# Recognition of endodeoxyribonuclease RusA by a designed nanobody

The target was endodeoxyribonuclease RusA: MSTYTAVVLGDPVAQGRPRFSRQGGFVKAYDPAKSRDYKSYVRMIAAQHAPVTPVEGAIEFSLRIYRAIPKGMPKYKREAAKEGRLRPVTKPDVSNVLKGVEDALKGVWYKDDSQIVGYGVLGKWYDERPRIEIMMRELE

The starting nanobody, numbered sequentially rather than by an antibody scheme, was: QLQLVESGGGLVQAGGSLRLSCTASGSTFIMGWFRQGPGKEREFVAVIFVDSGTTYYVDSVKGRFTISRDNAKNTLYLQMNSLKSEDTAVYYCAALSKDYGPKLYWGKGTRVTVSS

The two are predicted to dock like this:
């Protein structure tokens, strides 16, 4: 059984983010370049830890999302956030970040989404260092 | 297939500056710098996206290092200012190719030594 891990620093960008660019003076916040760039960034970091060839057996994924603790948070809430007792209830959604991560890792860590037979931890928390932590376990 | 050639490493005093370069032989989506210090795992330093110019940095180098790219020369730069002894490492250029699949390509590295 092999385990693959990656830590990707910075705020995550969900797949399918809003489609108007902020340079375009626009109603929405869709930025296809930003969504694509984040996936490529995830892929670059993950490729450092990739197997020589993508694994072909059953795999389990975990994804931990760490959001920056808001600056205006009172001390007792900041302590709760650091300890995992207070968790983010704002976008991006765990499921949308996960979809982007899976797309980024296909062909790098594993061959096809059908290999994903289960998920371990999927969640989001606060931390002083915003990031995502990705783990893949090869089950056999 | 994608070739990456780094240059610009050397010996420098703490507080000094150094500029690394990396030239790519083909088209890239994203280019970045990683480093491996003595007895340490290779770690991410900085990345730049070819089309948008978006950058990300590891926290320990923010404000001191600047990643940039000259698209006409297909060359990546890392301007390193206010160097510290903990910046001592072999610095590797890395890229994802537009043309050669999803694999991360690496240069051979250039050594940076920061003396106190």
């Amino acid at each position: 059984m092999s385990t693959y891990t990656a830590v990707v620093l910075g705020d995550p960008v969900a797949q399918g983010r809003p489609r108007f660019s902020r340079q375009g003076g626009f109603v929405k916040a869709y930025d296809p370049a930003k969504s694509r760039d984040y996936k490529s960034y995830v892929r670059m970091i993950a490729a450092q830890h990739a197997p020589v060839t993508p694994v072909e057996g059953a795999i389990e994924f975990s994804l931990r999302i760490y959001r920056a603790i808001p600056k205006g948070m009172p001390k007792y809430k900041r302590e709760a956030a650091k300890e995992g007792r207070l968790r983010p209830v704002t976008k991006p959604d765990v499921s949308n970040v996960l979809k982007g991560v899976e797309d980024a890792l296909k062909g790098v860590w594993y061959k096809d989404d059908s290999q994903i037979v289960g998920y371990g931890v999927l969640g989001k928390w606060y931390d002083e260092r915003p990031r995502i932590e990705i783990m893949m376990r090869e089950l056999e | 297939q994608l070739q990456l050639v780094e240059s610009g490493g050397g010996l420098v005093q703490a507080g000094g500056s150094l500029r690394l370069s990396c030239t790519a032989s083909g088209s890239t989506f994203i280019m970045g710098w990683f480093r491996q210090g003595p007895g340490k795992e290779r770690e991410f330093v900085a990345v730049i996206f070819v089309d948008s110019g978006t950058t990300y940095y590891v926290d320990s180098v923010k404000g001191r290092f600047t990643i940039s790219r000259d698209n006409a020369k297909n060359t990546l730069y890392l301007q390193m200012n206010s160097l510290k002894s903990e910046d001592t490492a072999v610095y590797y250029c890395a890229a994802l190719s537009k043309d050669y699949g999803p694999k991360l390509y690496w240069g051979k590295g250039t050594r940076v030594t920061v003396s106190s």

All structures and outcomes described here were predicted by computation, and none was measured in the laboratory.

## 1. S52M

Carrying S52M, the complex was predicted to be less stable than with the starting design. The hydroxyl of binder Ser52 had formed a hydrogen bond with Asp37, on a helix of the target. Methionine, whose side chain cannot donate such a bond, lay against target Lys34 instead. This packing apparently did not repay the lost polar interaction, and serine was retained.

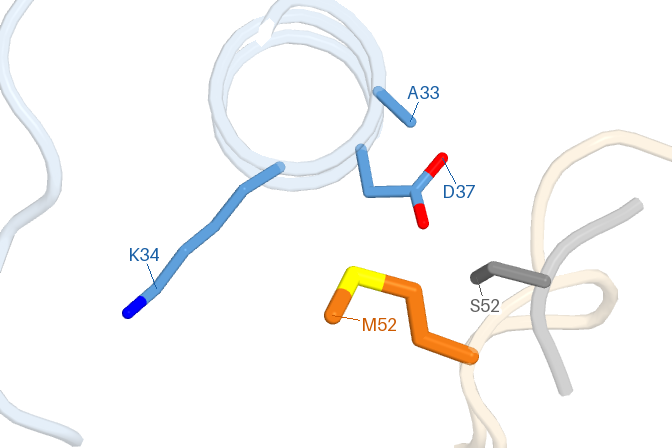
S52M beside target Ala33, Lys34 and Asp37, with the old side chain in gray, the new one in orange and target residues in blue. Here and below, any dashes link polar atoms that lie close in one sampled model; the text follows the consensus of the predictions, so the two can differ.

## 2. V47L+S52T

In the V47L+S52T variant, predicted recognition of RusA was far poorer than in the starting design. Binder Val47 had rested against target Tyr41 and Met44, while Ser52 bonded to target Asp37. The candidate could not be placed reliably on the target, leaving its contacts unknown. The longer leucine may have crowded the helix, or threonine's methyl group may have misaligned the hydroxyl. Neither mutation was kept.

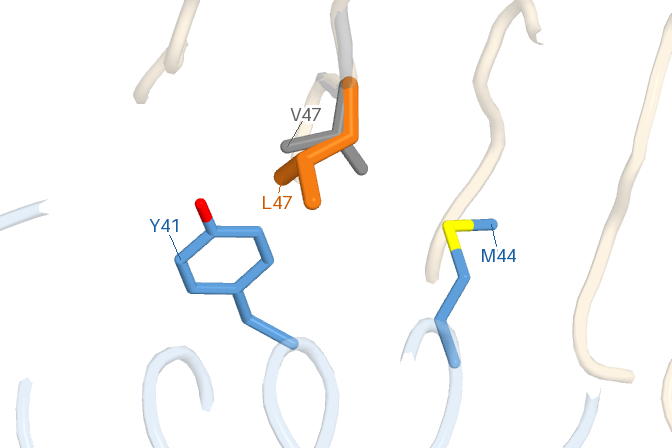
V47L with target Tyr41 and Met44, the variant superimposed on the earlier design's pose.

## 3. G32M+Y56Q

Once G32M+Y56Q was made, the binder was expected to grip the target far more loosely than the starting design did. Binder Gly32 had only grazed target Met44, and Tyr56 had leaned on target Tyr41. No dependable binding geometry emerged, and the pair was discarded. Methionine added bulk where there may have been little room, and glutamine removed an aromatic surface; either could have been responsible.

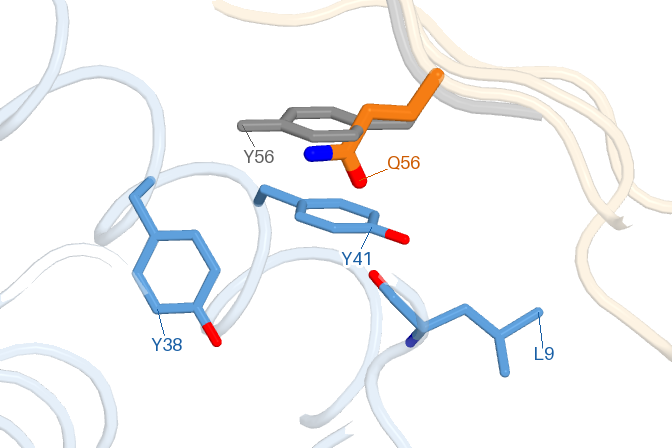
Y56Q overlaid on the earlier design's pose, near target Leu9, Tyr38 and Tyr41.

## 4. F49Y

With F49Y, the modelled complex appeared less stable than that of the starting design. Binder Phe49 had covered target Asp37, Ser40 and Tyr41. Tyrosine lost the Ser40 contact, although binder Phe29 newly reached target Arg36. The added hydroxyl may have shifted the ring without finding a hydrogen-bond partner, and the mutation was dropped.

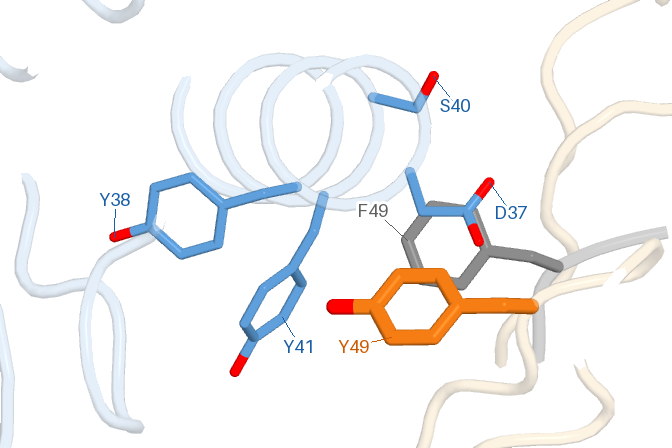
F49Y facing target Asp37, Tyr38, Ser40 and Tyr41.

## 5. M31F+F49W

In the M31F+F49W variant, computed recognition was about equal to that of the starting design. Binder residue 31 merely brushed target Met44, before and after. Trp49 kept the packing against target Asp37 and Tyr41 and formed hydrogen bonds to the Asp37 backbone and to Ser40, while binder Pro102 gained contact with target Gly107. These additions did not explain the absence of a gain, and the starting design remained the best design so far.

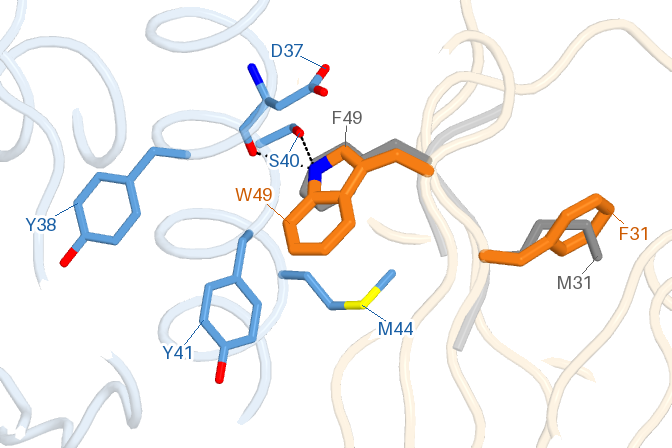
F49W and M31F with target Asp37, Tyr38, Ser40, Tyr41 and Met44.

## 6. Y56W+L104I

After Y56W+L104I, the predicted grip was far looser than that of the starting design. Binder Tyr56 had contacted target Tyr41, and Leu104 had lain across target Met44 and Ala47. The new arrangement was too uncertain to interpret, and the candidate was set aside. Both mutations preserved chemical class, which suggested that shape mattered at one site or both: tryptophan has a broader ring system, and isoleucine branches closer to the backbone.

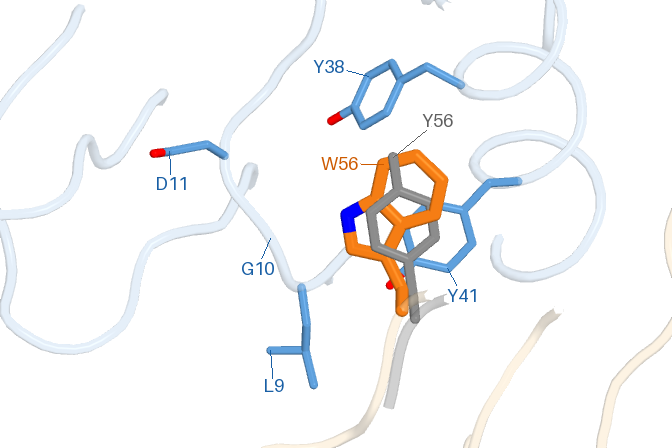
Y56W among target Leu9, Gly10, Asp11, Tyr38 and Tyr41.

## 7. V47W+L104W

Carrying V47W+L104W, the complex was computed to be far less stable than with the starting design. Binder Val47 and Leu104 had both touched target Met44, with Val47 also meeting target Tyr41 and Leu104 meeting Ala47. No credible docking was obtained with the tryptophans, and both were rejected. One or both bulky rings plausibly held the nanobody away from the helix.

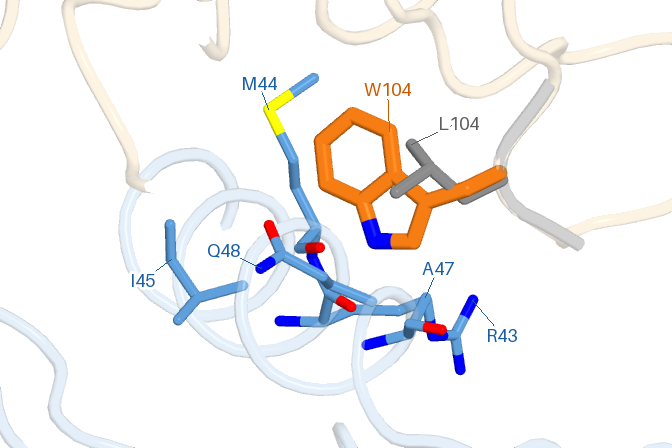
L104W placed on the earlier design's pose, beside target Arg43, Met44, Ile45, Ala47 and Gln48.

## 8. F49K+L96Q

In the F49K+L96Q variant, recognition was predicted to be far poorer than in the starting design. Binder Phe49 had packed against target Asp37, Ser40 and Tyr41, and Leu96 against target Arg43. Lysine might in principle have paired with Asp37, but no reliable complex supported this. Burying polar groups carries a cost in shedding water, which may have counted against either mutation. Neither was carried forward.

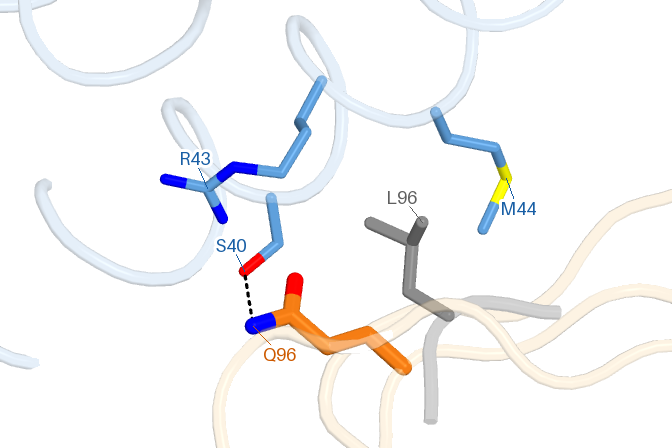
L96Q near target Ser40, Arg43 and Met44.

## 9. F49V

Once F49V was made, the binder was predicted to grip the target far more tightly than the starting design did. Val49 kept the contact with target Asp37 but gave up those with Ser40 and Tyr41. Elsewhere, binder Thr54 came to rest against target Asp37, and binder Leu104 reached target Gln48. Replacing the ring with a compact, branched group may have let the surrounding surface settle closer to the helix, so that a residue touching less of the target served the whole interface better. This candidate became the best design so far.

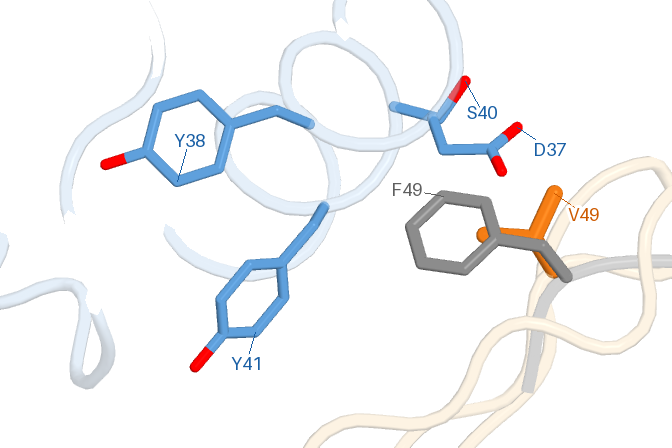
F49V opposite target Asp37, Tyr38, Ser40 and Tyr41.

## 10. V49A

With V49A, the modelled complex appeared less stable than that of the best design so far. Ala49 still touched target Asp37, binder Asp51 gained a salt bridge to target Arg36, and binder Leu96 met target Ser40. However, binder Thr54 lost its hydrogen bond and packing with Asp37, and binder Val58 parted from target Leu9. Valine's methyl groups probably supported a better seating of the neighbouring residues, and Val49 stayed.

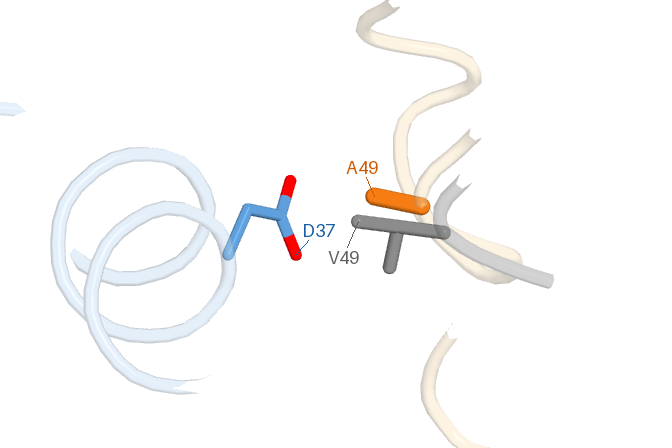
V49A next to target Asp37.

## 11. S52D+Y56L

In the S52D+Y56L variant, computed recognition fell far below that of the best design so far. Binder Ser52 had bonded to target Asp37, and Tyr56 had packed against target Tyr41; their replacements could not be located with confidence. Aspartate may have been repelled by the like charge of Asp37, and leucine may have been a poor substitute for a flat ring. These effects could not be separated, and the pair was dropped.

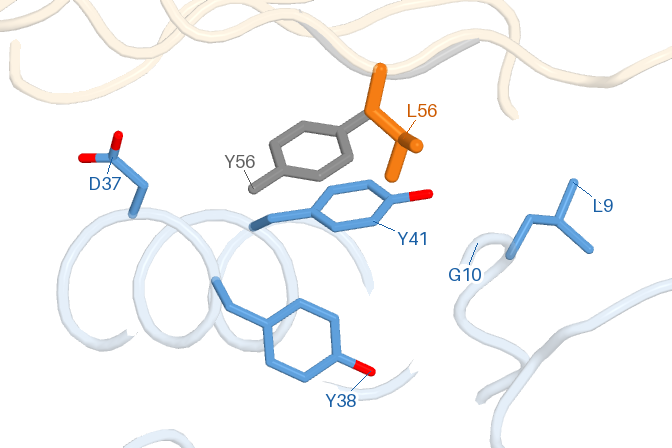
Y56L superimposed on the earlier design's pose, with target Leu9, Gly10, Asp37, Tyr38 and Tyr41.

## 12. Y56G+L104T

After Y56G+L104T, the binder was expected to hold RusA far more loosely than the best design so far did. Glycine removed the binder ring that had met target Tyr41. Threonine put a shorter, polar group where Leu104 had spanned target Met44, Ala47 and Gln48. The binding mode was unresolved, but the loss of nonpolar surface at either site was a likely cause. Neither mutation was adopted.

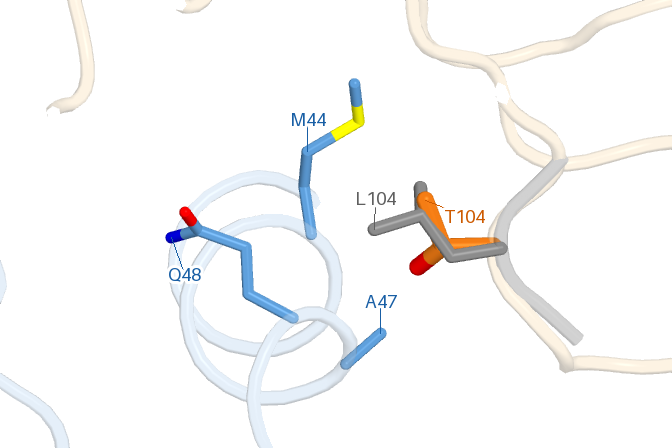
L104T overlaid on the earlier design's pose, near target Met44, Ala47 and Gln48.

## 13. A94L

Carrying A94L, the complex was predicted to be far less stable than with the best design so far. Binder Ala94 had scarcely reached target Met44. Leucine packed against it, but binder Phe34 lost its own contact with that methionine. The larger side chain seemed to compete for space that was already well used, and alanine was retained.

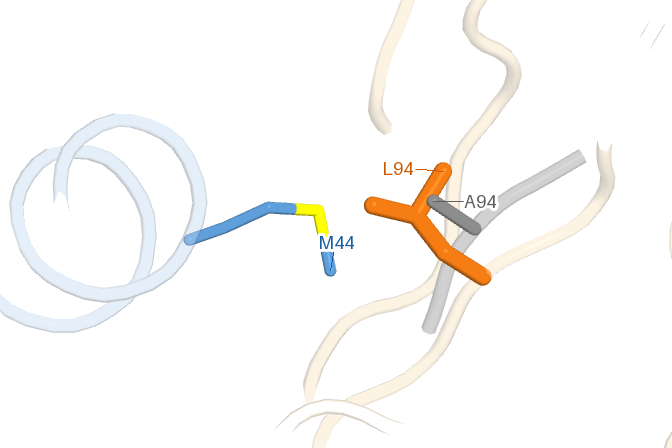
A94L beside target Met44.

## 14. D99E+P102Y

In the D99E+P102Y variant, predicted recognition was improved over the best design so far. Both positions lay in the nanobody's third hypervariable loop, where residue 99 made no persistent target contact as either aspartate or glutamate. Pro102 had touched target Gly107, whereas Tyr102 lay against target Arg43 on the helix and Val108 in a nearby loop. Binder Ile30 meanwhile lost contact with target Tyr41. A broad ring suits the flat face of arginine and the methyl groups of valine, making tyrosine a plausible contributor, although neither mutation was tested alone. Both were carried forward with F49V.

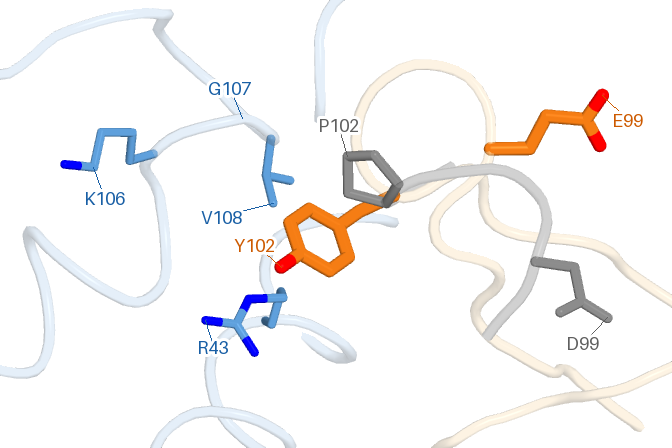
P102Y and D99E with target Arg43, Lys106, Gly107 and Val108.

## 15. L104V

Once L104V was made, the computed grip was looser than that of the best design so far. Binder Leu104 had reached target Met44, Ala47 and Gln48, whereas valine touched only Ala47. Though still hydrophobic, it was apparently too short to bridge adjacent turns of the helix, and leucine was kept.

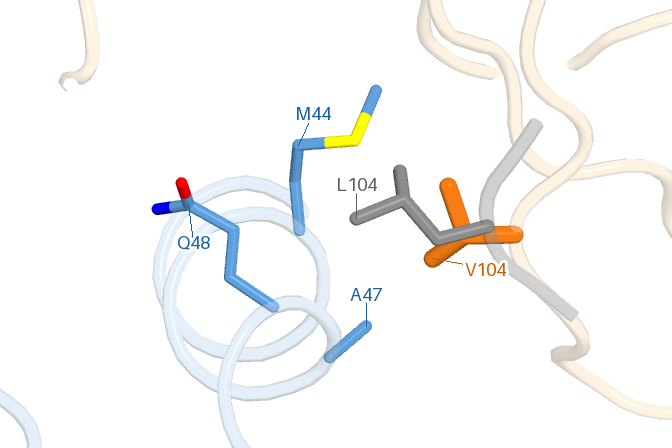
L104V facing target Met44, Ala47 and Gln48.

## 16. G32A+L104Y

With G32A+L104Y, the modelled complex appeared less stable than that of the best design so far. Binder Tyr104 preserved leucine's contacts with target Met44, Ala47 and Gln48, and Ala32 pressed against Met44, which glycine had only skimmed. However, binder Phe34 lost target Met44 and Ile45, and binder Phe29 lost target Ser40. Added bulk at either site may have eased these rings off the helix, and the pair was discarded.

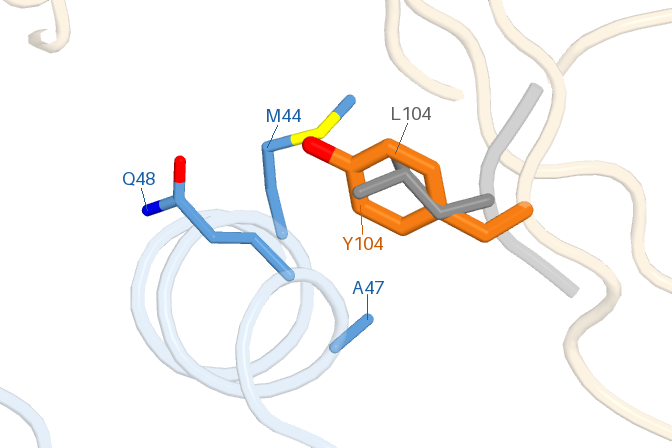
L104Y alongside target Met44, Ala47 and Gln48.

## The final design

The best design overall carried F49V+D99E+P102Y and was predicted to bind far better than the starting nanobody, with a confidently modelled interface.

Its sequence was: QLQLVESGGGLVQAGGSLRLSCTASGSTFIMGWFRQGPGKEREFVAVIVVDSGTTYYVDSVKGRFTISRDNAKNTLYLQMNSLKSEDTAVYYCAALSKEYGYKLYWGKGTRVTVSS

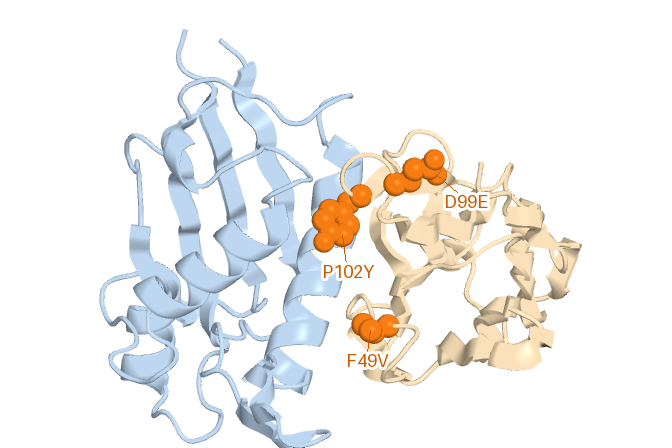
The whole final complex, with the target in pale blue, the binder in pale orange and the side chains changed by F49V+D99E+P102Y as orange spheres.

## What RusA asked of a binder

The predictions favored a largely hydrophobic surface fitted along the target helix from Asp37 to Gln48. Binder Ile30, Phe34, Leu96 and Leu104 surrounded target Met44; binder Phe44, Val47 and Tyr56 gathered around target Tyr41; and binder Trp106 covered target Gln48. At target Asp37, the small hydroxyl side chains of binder Ser52 and Thr54 supplied hydrogen bonds.

The clearest preference was for a compact, branched side chain at binder position 49, where valine surpassed both phenylalanine and alanine. Position 104 favored the reach of leucine. Tyrosine at 102, introduced together with Glu99, bridged target Arg43 and Val108. Tyr56 and Val47 appeared worth preserving, although their replacements were tested only in paired mutations.

The predictions argued against trading the Ser52 hydrogen bond for nonpolar packing, shortening Leu104, or adding bulk near target Met44 at binder position 94 and possibly 32. New contacts there came with the loss of Phe34 packing and with weaker predicted binding.